How do you grip a surface that is both greasy and positively charged? This site on the RNase III domain of Nitrosomonas europaea ribonuclease 3 mixes leucines and phenylalanines with arginines and a lysine, mostly on helices. Covering it means burying hydrocarbon right beside charges that prefer water. The binder here is an antibody Fv. All structures and outcomes come from computation rather than experiment.

The target: YAVFLQKLGYTFKQPDLLREALTHRSLGFPNNERFEFLGDSVLNCAVSTLLFKRFPSLPEGDLTRLRANFVNQQALHRLASALGIGELILLGEGERKSGGHHRPSILANAVEAIIGAIYLESG

The starting binder: VH: QVQLVQSGAEVKKPGASVKVSCKAFGYTFTDEAVHWVRQAPGQGLEWVGWIFPGAGITNYAQKFQGRVTMTRDTSISTAYMELSRLRSDDTAVYYCARSLLLPAELDIWGQGTMVTVSS VL: DIQMTQSPSSVSASVGDRVTIACRASESIFFSLNWYQQRPGKAPQLLIYAASNLQSGVPSRFSGSGSGTDFTLTINSLQPEDFATYYCQQDDFLLFTFGGGTKLEIK

Co-folded model of the target and the binder:
Amino acid sequence: YAVFLQKLGYTFKQPDLLREALTHRSLGFPNNERFEFLGDSVLNCAVSTLLFKRFPSLPEGDLTRLRANFVNQQALHRLASALGIGELILLGEGERKSGGHHRPSILANAVEAIIGAIYLESG
Amino acid sequence: QVQLVQSGAEVKKPGASVKVSCKAFGYTFTDEAVHWVRQAPGQGLEWVGWIFPGAGITNYAQKFQGRVTMTRDTSISTAYMELSRLRSDDTAVYYCARSLLLPAELDIWGQGTMVTVSS
Amino acid sequence: DIQMTQSPSSVSASVGDRVTIACRASESIFFSLNWYQQRPGKAPQLLIYAASNLQSGVPSRFSGSGSGTDFTLTINSLQPEDFATYYCQQDDFLLFTFGGGTKLEIK
């Protein structure tokens, strides 16, 4: 965790939020699915804000297309890999045996869940 | 198998324009940004700008604003950089490189195109 | 407007040496720093992304560390092929800034 927290640049006041954000549904409840739901909205809002400010002359259709490419599974999977999330994700035994700690969708969802957890704690 | 292949060396006179091509192989061209980075002889790397081929969206370094135009042809997976009103200090190797838009590490580079501007 | 300051600008070392190259950002960039190697006459190649992650195919003698404003690239047990110029780069989809480079020369 120490290397991960240094890379993230955010210190959780409630460590259980981070643990829940790293918990895949294969371990049952609680898990990161609700945090993923929240984090998806937060991420899209943040990226929309950046694009709105950077490209003031770009029409809405192009902004929407560009945003989709910032927040797609490939981009989030690369970010998860940069953060070492595969080593930290909490998986059920069957999911881990099938290689879930490398699966792009699981890792991308964990990134969104972490963003959701940060948002809940800090706004 | 993933690679970027650039057009050949160019020699130009001051005041002319140059257009360098960068053809992508082995990945979905419309999904990843193409950056242009130049390097004058004996100097460091200088970012020129990027194009996102899916939407044709460009972002240029301020130094090149008004002189550079980045375009693409998605039917042949090729990006272009055109630099106008060339000066002798535009003499450099021009590289294309790909990235995602976020994170934006440049993981695949073209071989470079030497552009020489001389009178 | 983030400046990337690389030091030293050059270093002489022998095969087998350990070398450390520093890169400093003028403001915090968290872990958004990449390292590139450029051999003479070749295009740059990605070595390290996100401060400390080794790109596929890069030897384990290369490592990166740091976050915030201060970053280092370390090469353990230099090999003949490691004599090249090294660049750090801040990555942000809006602005991309390279350090001035560090030339690593054979002693």

Numbering runs sequentially along each chain, without an antibody scheme. Binder residues are labelled heavy or light, and unlabelled residues belong to the target.

At the start, CDR-H2 covers the target's F55, L58 and L66, CDR-H3 stretches from L66 to R78, and CDR-L3 meets L50, L51, R54 and F70. CDR-L1 and CDR-L2 lie around K7 and A82. Each mutant is built on and compared with the baseline, the best design so far.

Q: Would heavy L102G with light S52D and Q55E hurt the binder's grip?

A: No, the predicted grip improves, making this the baseline. In CDR-L2, light D52 turns a hydrogen bond with K7 into a salt bridge, and light E55 gains one with R78. In CDR-H3, heavy G102 mostly gives up the leucine's packing against F70, while heavy L101 picks up N69. Charge pairing plausibly helps, though no edit is isolated.

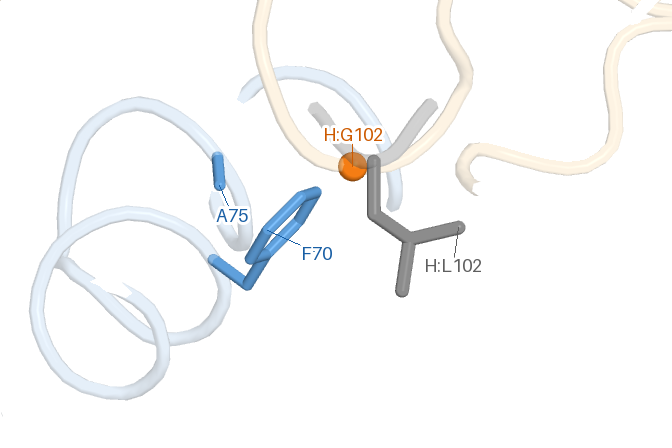
Heavy L102G beside target F70 and A75, with the old side chain gray, the new orange and the target's residues blue. Dashes in these pictures mark polar contacts in a single prediction; the description keeps to bonds found in a majority of the models.

Q: If heavy V34I goes in, is the complex more or less stable?

A: About equally stable in the model, so the baseline stays. Neither side chain makes steady target contact from this CDR-H1 position, which may be why an extra carbon matters little.

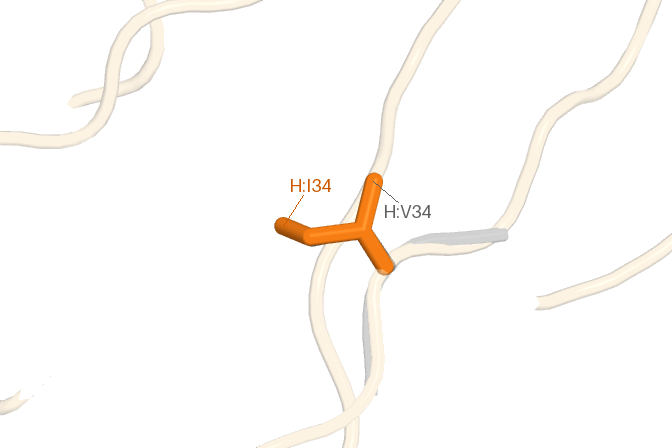
Heavy V34I, with no target residue close enough to draw.

Q: Are heavy N59V, L100E and P103F likely to hurt the interaction?

A: Yes, the predicted damage is large, and they are discarded. In the baseline, heavy N59 in CDR-H2 has no steady partner, while in CDR-H3 heavy L100 grazes Q74 and R78 and heavy P103 grazes A75 and L79. The mutant cannot be placed reliably, so its contacts are unknown. Losing a proline while adding bulk and charge might distort CDR-H3.

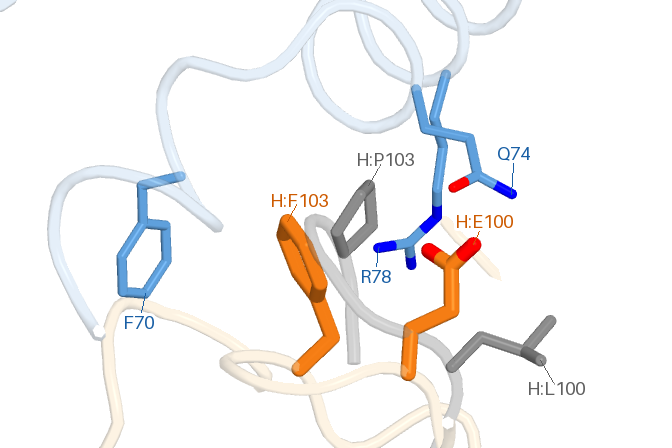
Heavy P103F and L100E near target F70, Q74 and R78, with the old binder laid onto the new pose.

Q: Does light F31W hurt binding?

A: No, computed binding is essentially unchanged, and phenylalanine stays. The larger CDR-L1 ring still lies against K7 and L83 but loses L79. Elsewhere, hydrogen bonds to N69 and Q74 appear as light E55 loses its salt bridge, perhaps an even trade.

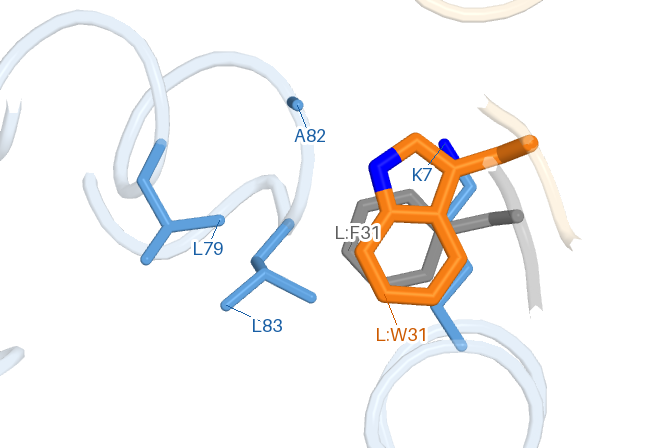
Light F31W among target K7, L79, A82 and L83.

Q: Judge light N53L, L94E and L95E together: does binding drop?

A: Yes, predicted binding drops sharply, so the baseline stands. Beforehand, light N53 hydrogen-bonds to the A82 backbone, light L94 rests on R54 and F55, and light L95 brushes R54. Afterwards, no trustworthy pose emerges. A leucine side chain cannot make that hydrogen bond, and two carboxylates in CDR-L3 may suit the oily patch poorly despite the nearby arginine.

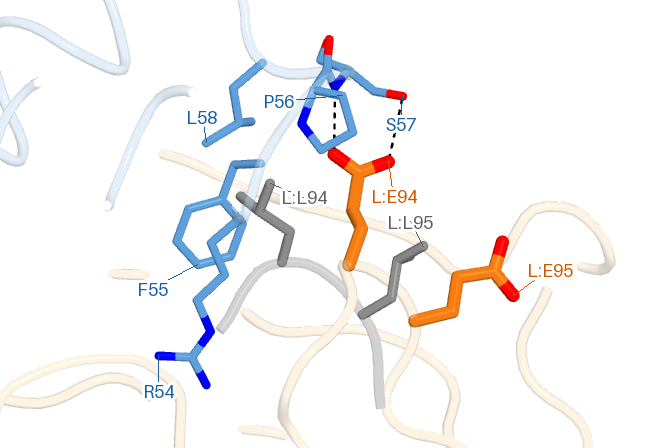
Light L94E and L95E near target R54, F55 and L58, with the old binder overlaid on the new pose.

Q: Does heavy E105D with light L94F, L95R and F96L disrupt association?

A: No, modelled association is slightly promoted, and all four edits carry forward. Light F94 keeps the leucine's partners, R54 and F55, and adds L51 and F70. The shorter heavy D105 in CDR-H3 loses packing against R78 but retains the salt bridge. Light R95 and L96 have no steady partners. The ring's wider reach is a tempting explanation, but the gain belongs to the set.

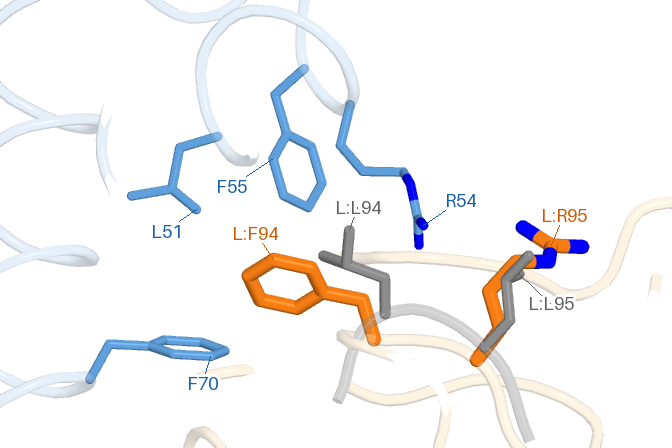
Light L94F and L95R with target L51, R54, F55 and F70.

Q: Would light F30R hurt the binder's grip?

A: No, the grip is expected to hold steady, and the edit is left out. The CDR-L1 phenylalanine has no lasting target contact, whereas arginine hydrogen-bonds to the backbone of L8. Competition from water may leave that bond worth little.

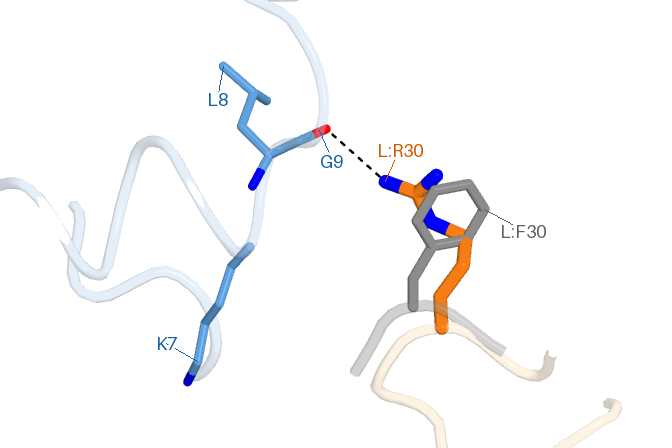
Light F30R beside target K7, L8 and G9.

Q: If light F94L goes in, is the complex more or less stable?

A: About equally stable, by prediction, so light F94 stays. Leucine keeps F55 and F70 while letting go of L51 and R54. This reversal suggests that either hydrophobic side chain serves, and that the ring alone does not explain the earlier gain.

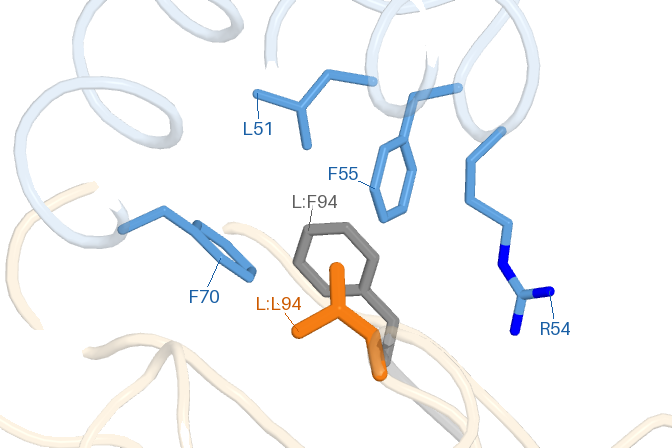
Light F94L with target L51, R54, F55 and F70.

Q: Is heavy L100I likely to hurt the interaction?

A: No, the modelled interaction stays about the same, as does the baseline. Leucine leans on Q74, and isoleucine also reaches A75 and R78. The two are similar in size and greasiness, and the added contacts bring no clear benefit.

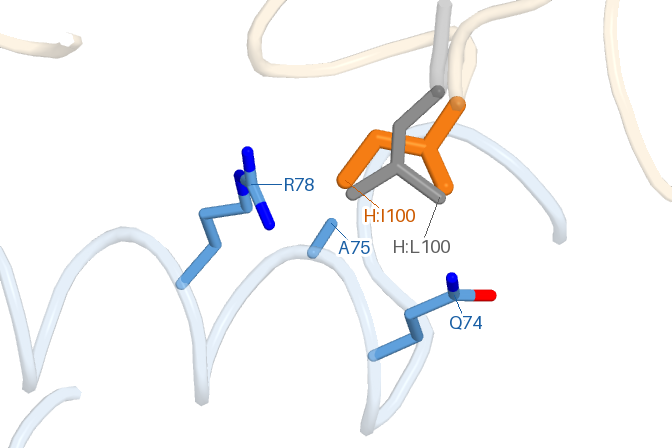
Heavy L100I against target Q74, A75 and R78.

Q: Does heavy E32Y hurt binding?

A: No, it helps predicted binding slightly and joins the baseline. Both residues only skim Q74 from CDR-H1, while light N53 gains packing against A82. The edit swaps a charge for a polar ring, but its own contacts don't explain the improvement.

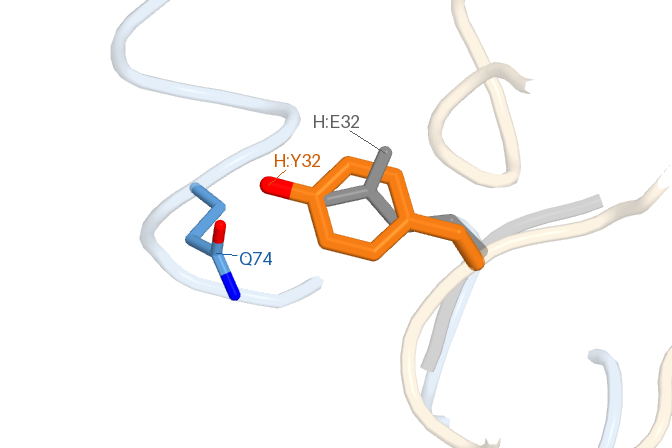
Heavy E32Y beside target Q74.

Q: Judge heavy A33L, V34I and G54D together: does binding drop?

A: No, it holds steady in the model, and none is adopted here. Heavy positions 33 and 34 stay clear of the target. In CDR-H2, heavy D54 gains a salt bridge and a backbone hydrogen bond with R65, where glycine has no steady contact. Losses elsewhere, including light F94 against F70, may offset that.

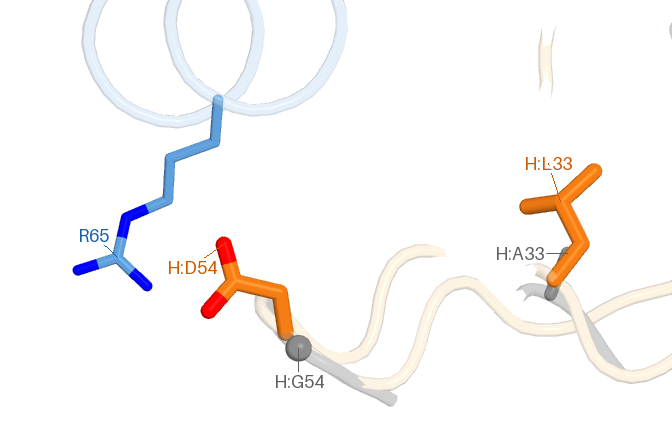
Heavy G54D and A33L with target R65.

Q: Does heavy D105Y disrupt association?

A: Yes, computed association weakens, so aspartate stays. Tyrosine lies against R78 and hydrogen-bonds to it, but the salt bridge is gone, and the positive heavy R98 now sits near R78. The acid probably both holds the target's arginine and buffers that repulsion.

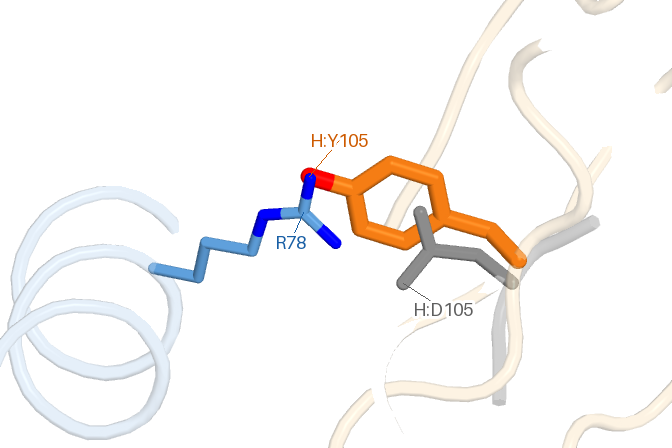
Heavy D105Y beside target R78.

Q: Would light R95H hurt the binder's grip?

A: No, the predicted grip improves slightly, and histidine enters the baseline. Neither residue touches the target steadily from this CDR-L3 position, so contacts offer no explanation.

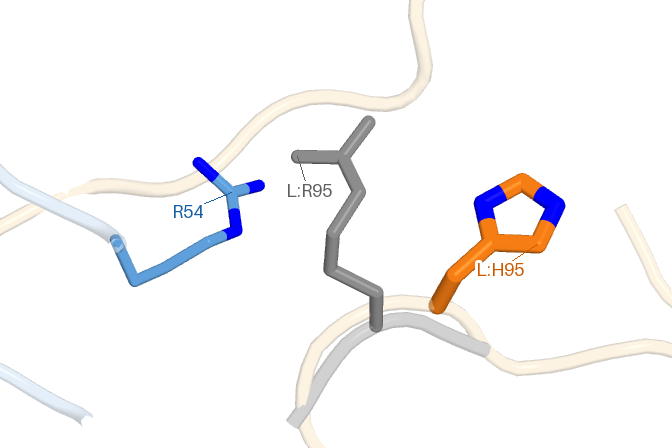
Light R95H near target R54.

Q: If heavy Y32D and V34I go in with light F94L, is the complex more or less stable?

A: Less stable in the model, so the set is dropped. Heavy Y32 by now hydrogen-bonds to Q74, which aspartate hardly reaches. Light F94 spans L50, L51, R54, F55 and F70, whereas leucine keeps only F70. Heavy I34 has no steady partner. Since heavy V34I and light F94L are each neutral on earlier baselines, suspicion falls on heavy Y32D, though the combination could be responsible.

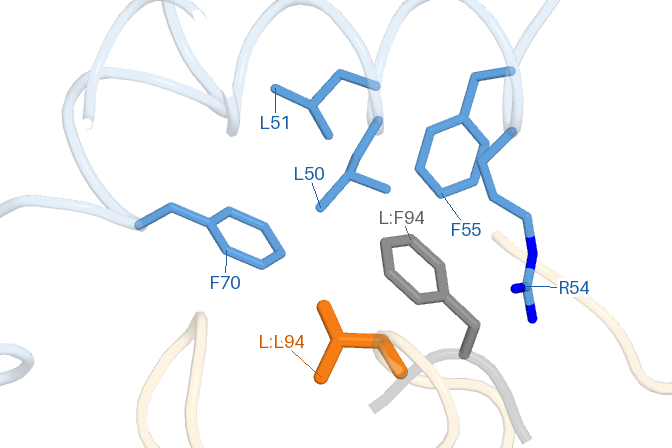
Light F94L among target L50, L51, R54, F55 and F70.

Q: Is heavy T58L with light F31Q and D52S likely to hurt the interaction?

A: Yes, it is predicted to hurt badly, and the baseline stands. Light Q31 keeps K7 but loses the ring's contact with L83, and light S52 gives up the salt bridge to K7. Heavy position 58 merely brushes F55 either way. Loosening two neighbouring holds around K7 is the likeliest cause.

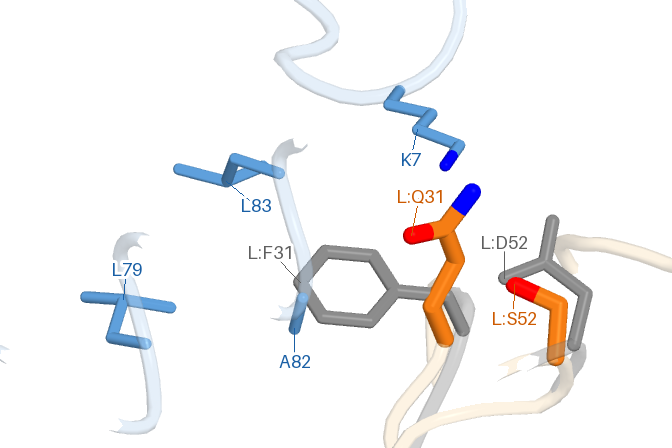
Light F31Q and D52S with target K7, L79, A82 and L83.

Q: Does heavy G54D with light S32K and H95R hurt binding?

A: No, it helps slightly in the prediction and becomes the baseline. Heavy D54 adds a backbone hydrogen bond with R65, this time without a salt bridge, and light A50 regains one with K7. Light positions 32 and 95 lack steady contacts before and after. The return of light R95 suggests that histidine is not essential there.

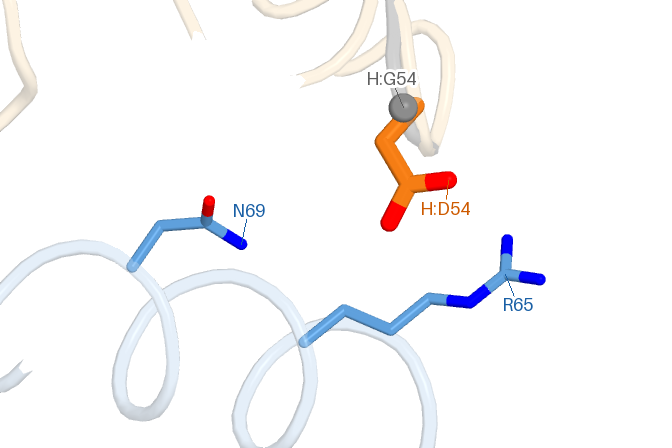
Heavy G54D near target R65 and N69.

Q: Judge heavy A33L alone: does binding drop?

A: No, modelled binding holds steady, and alanine stays. Neither side chain engages the target. Its heavy-chain neighbours gain contacts with N69 and Q74 while some packing on L50, R78 and L83 slips, apparently to no net effect.

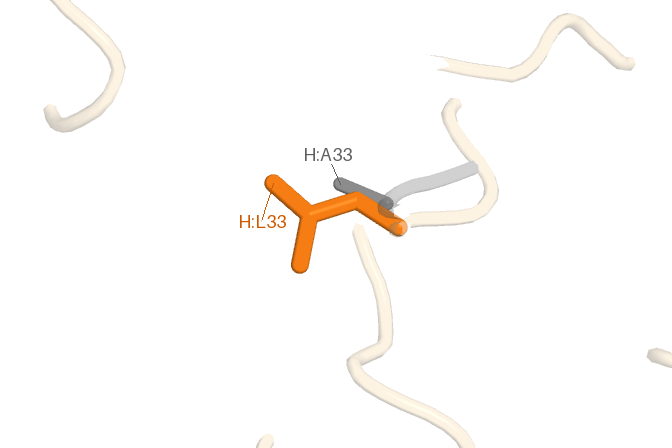
Heavy A33L, with no target residue near enough to show.

Q: Does light F30R disrupt association on this baseline?

A: No, predicted association is about the same, and the edit is not kept. This time neither residue holds on to the target. Light D92 gains a salt bridge with R54, without evident benefit.

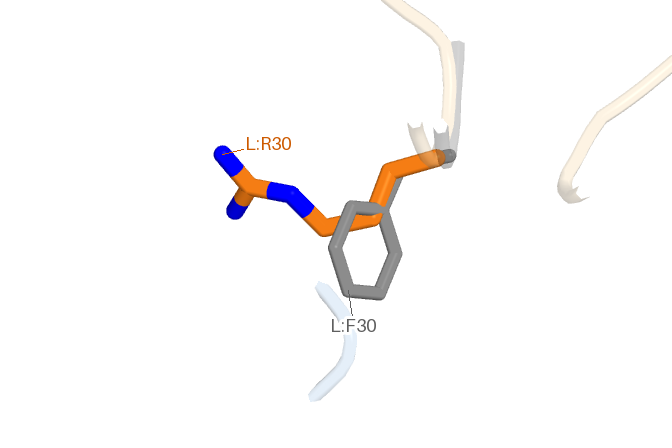
Light F30R, with no target residue within drawing range.

The best design overall carries heavy E32Y, G54D, L102G and E105D, with light S32K, S52D, Q55E, L94F, L95R and F96L. It is predicted to bind far better than the start, with moderate confidence in the modelled interface.

Its sequence: VH: QVQLVQSGAEVKKPGASVKVSCKAFGYTFTDYAVHWVRQAPGQGLEWVGWIFPDAGITNYAQKFQGRVTMTRDTSISTAYMELSRLRSDDTAVYYCARSLLGPADLDIWGQGTMVTVSS VL: DIQMTQSPSSVSASVGDRVTIACRASESIFFKLNWYQQRPGKAPQLLIYAADNLESGVPSRFSGSGSGTDFTLTINSLQPEDFATYYCQQDDFFRLTFGGGTKLEIK

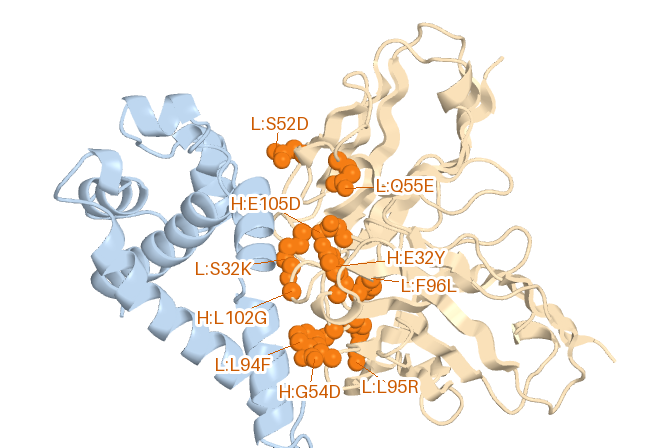
The whole final complex, with the target pale blue, the binder pale orange and side chains that differ from the start as orange spheres.

So what does this target want? The predictions favor hydrophobic cover combined with well-placed acids. Heavy W50, F52, I57 and L101 and light F93 and F94 cover the patch around F55, L66 and F70, with leucine a workable substitute at light 94 in at least one setting. Light 31 suits an aromatic ring against K7 and L83.

Acids are favored at light 52, facing K7, and at heavy 105 and light 55, facing R78. The evidence is cleanest at heavy 105, where a single edit removes the charge. Tyrosine at heavy 32, near Q74, offers a smaller gain, and aspartate at heavy 54, near R65, may do so too.

The predictions disfavor trading those acids' salt bridges for neutral side chains. They also warn, though only through combined edits, against acids at light 94 and 95 or glutamine at light 31, and against adding charge and bulk at heavy 100 and 103. A nearby arginine does not guarantee that an acid will help, especially where it replaces hydrophobic packing.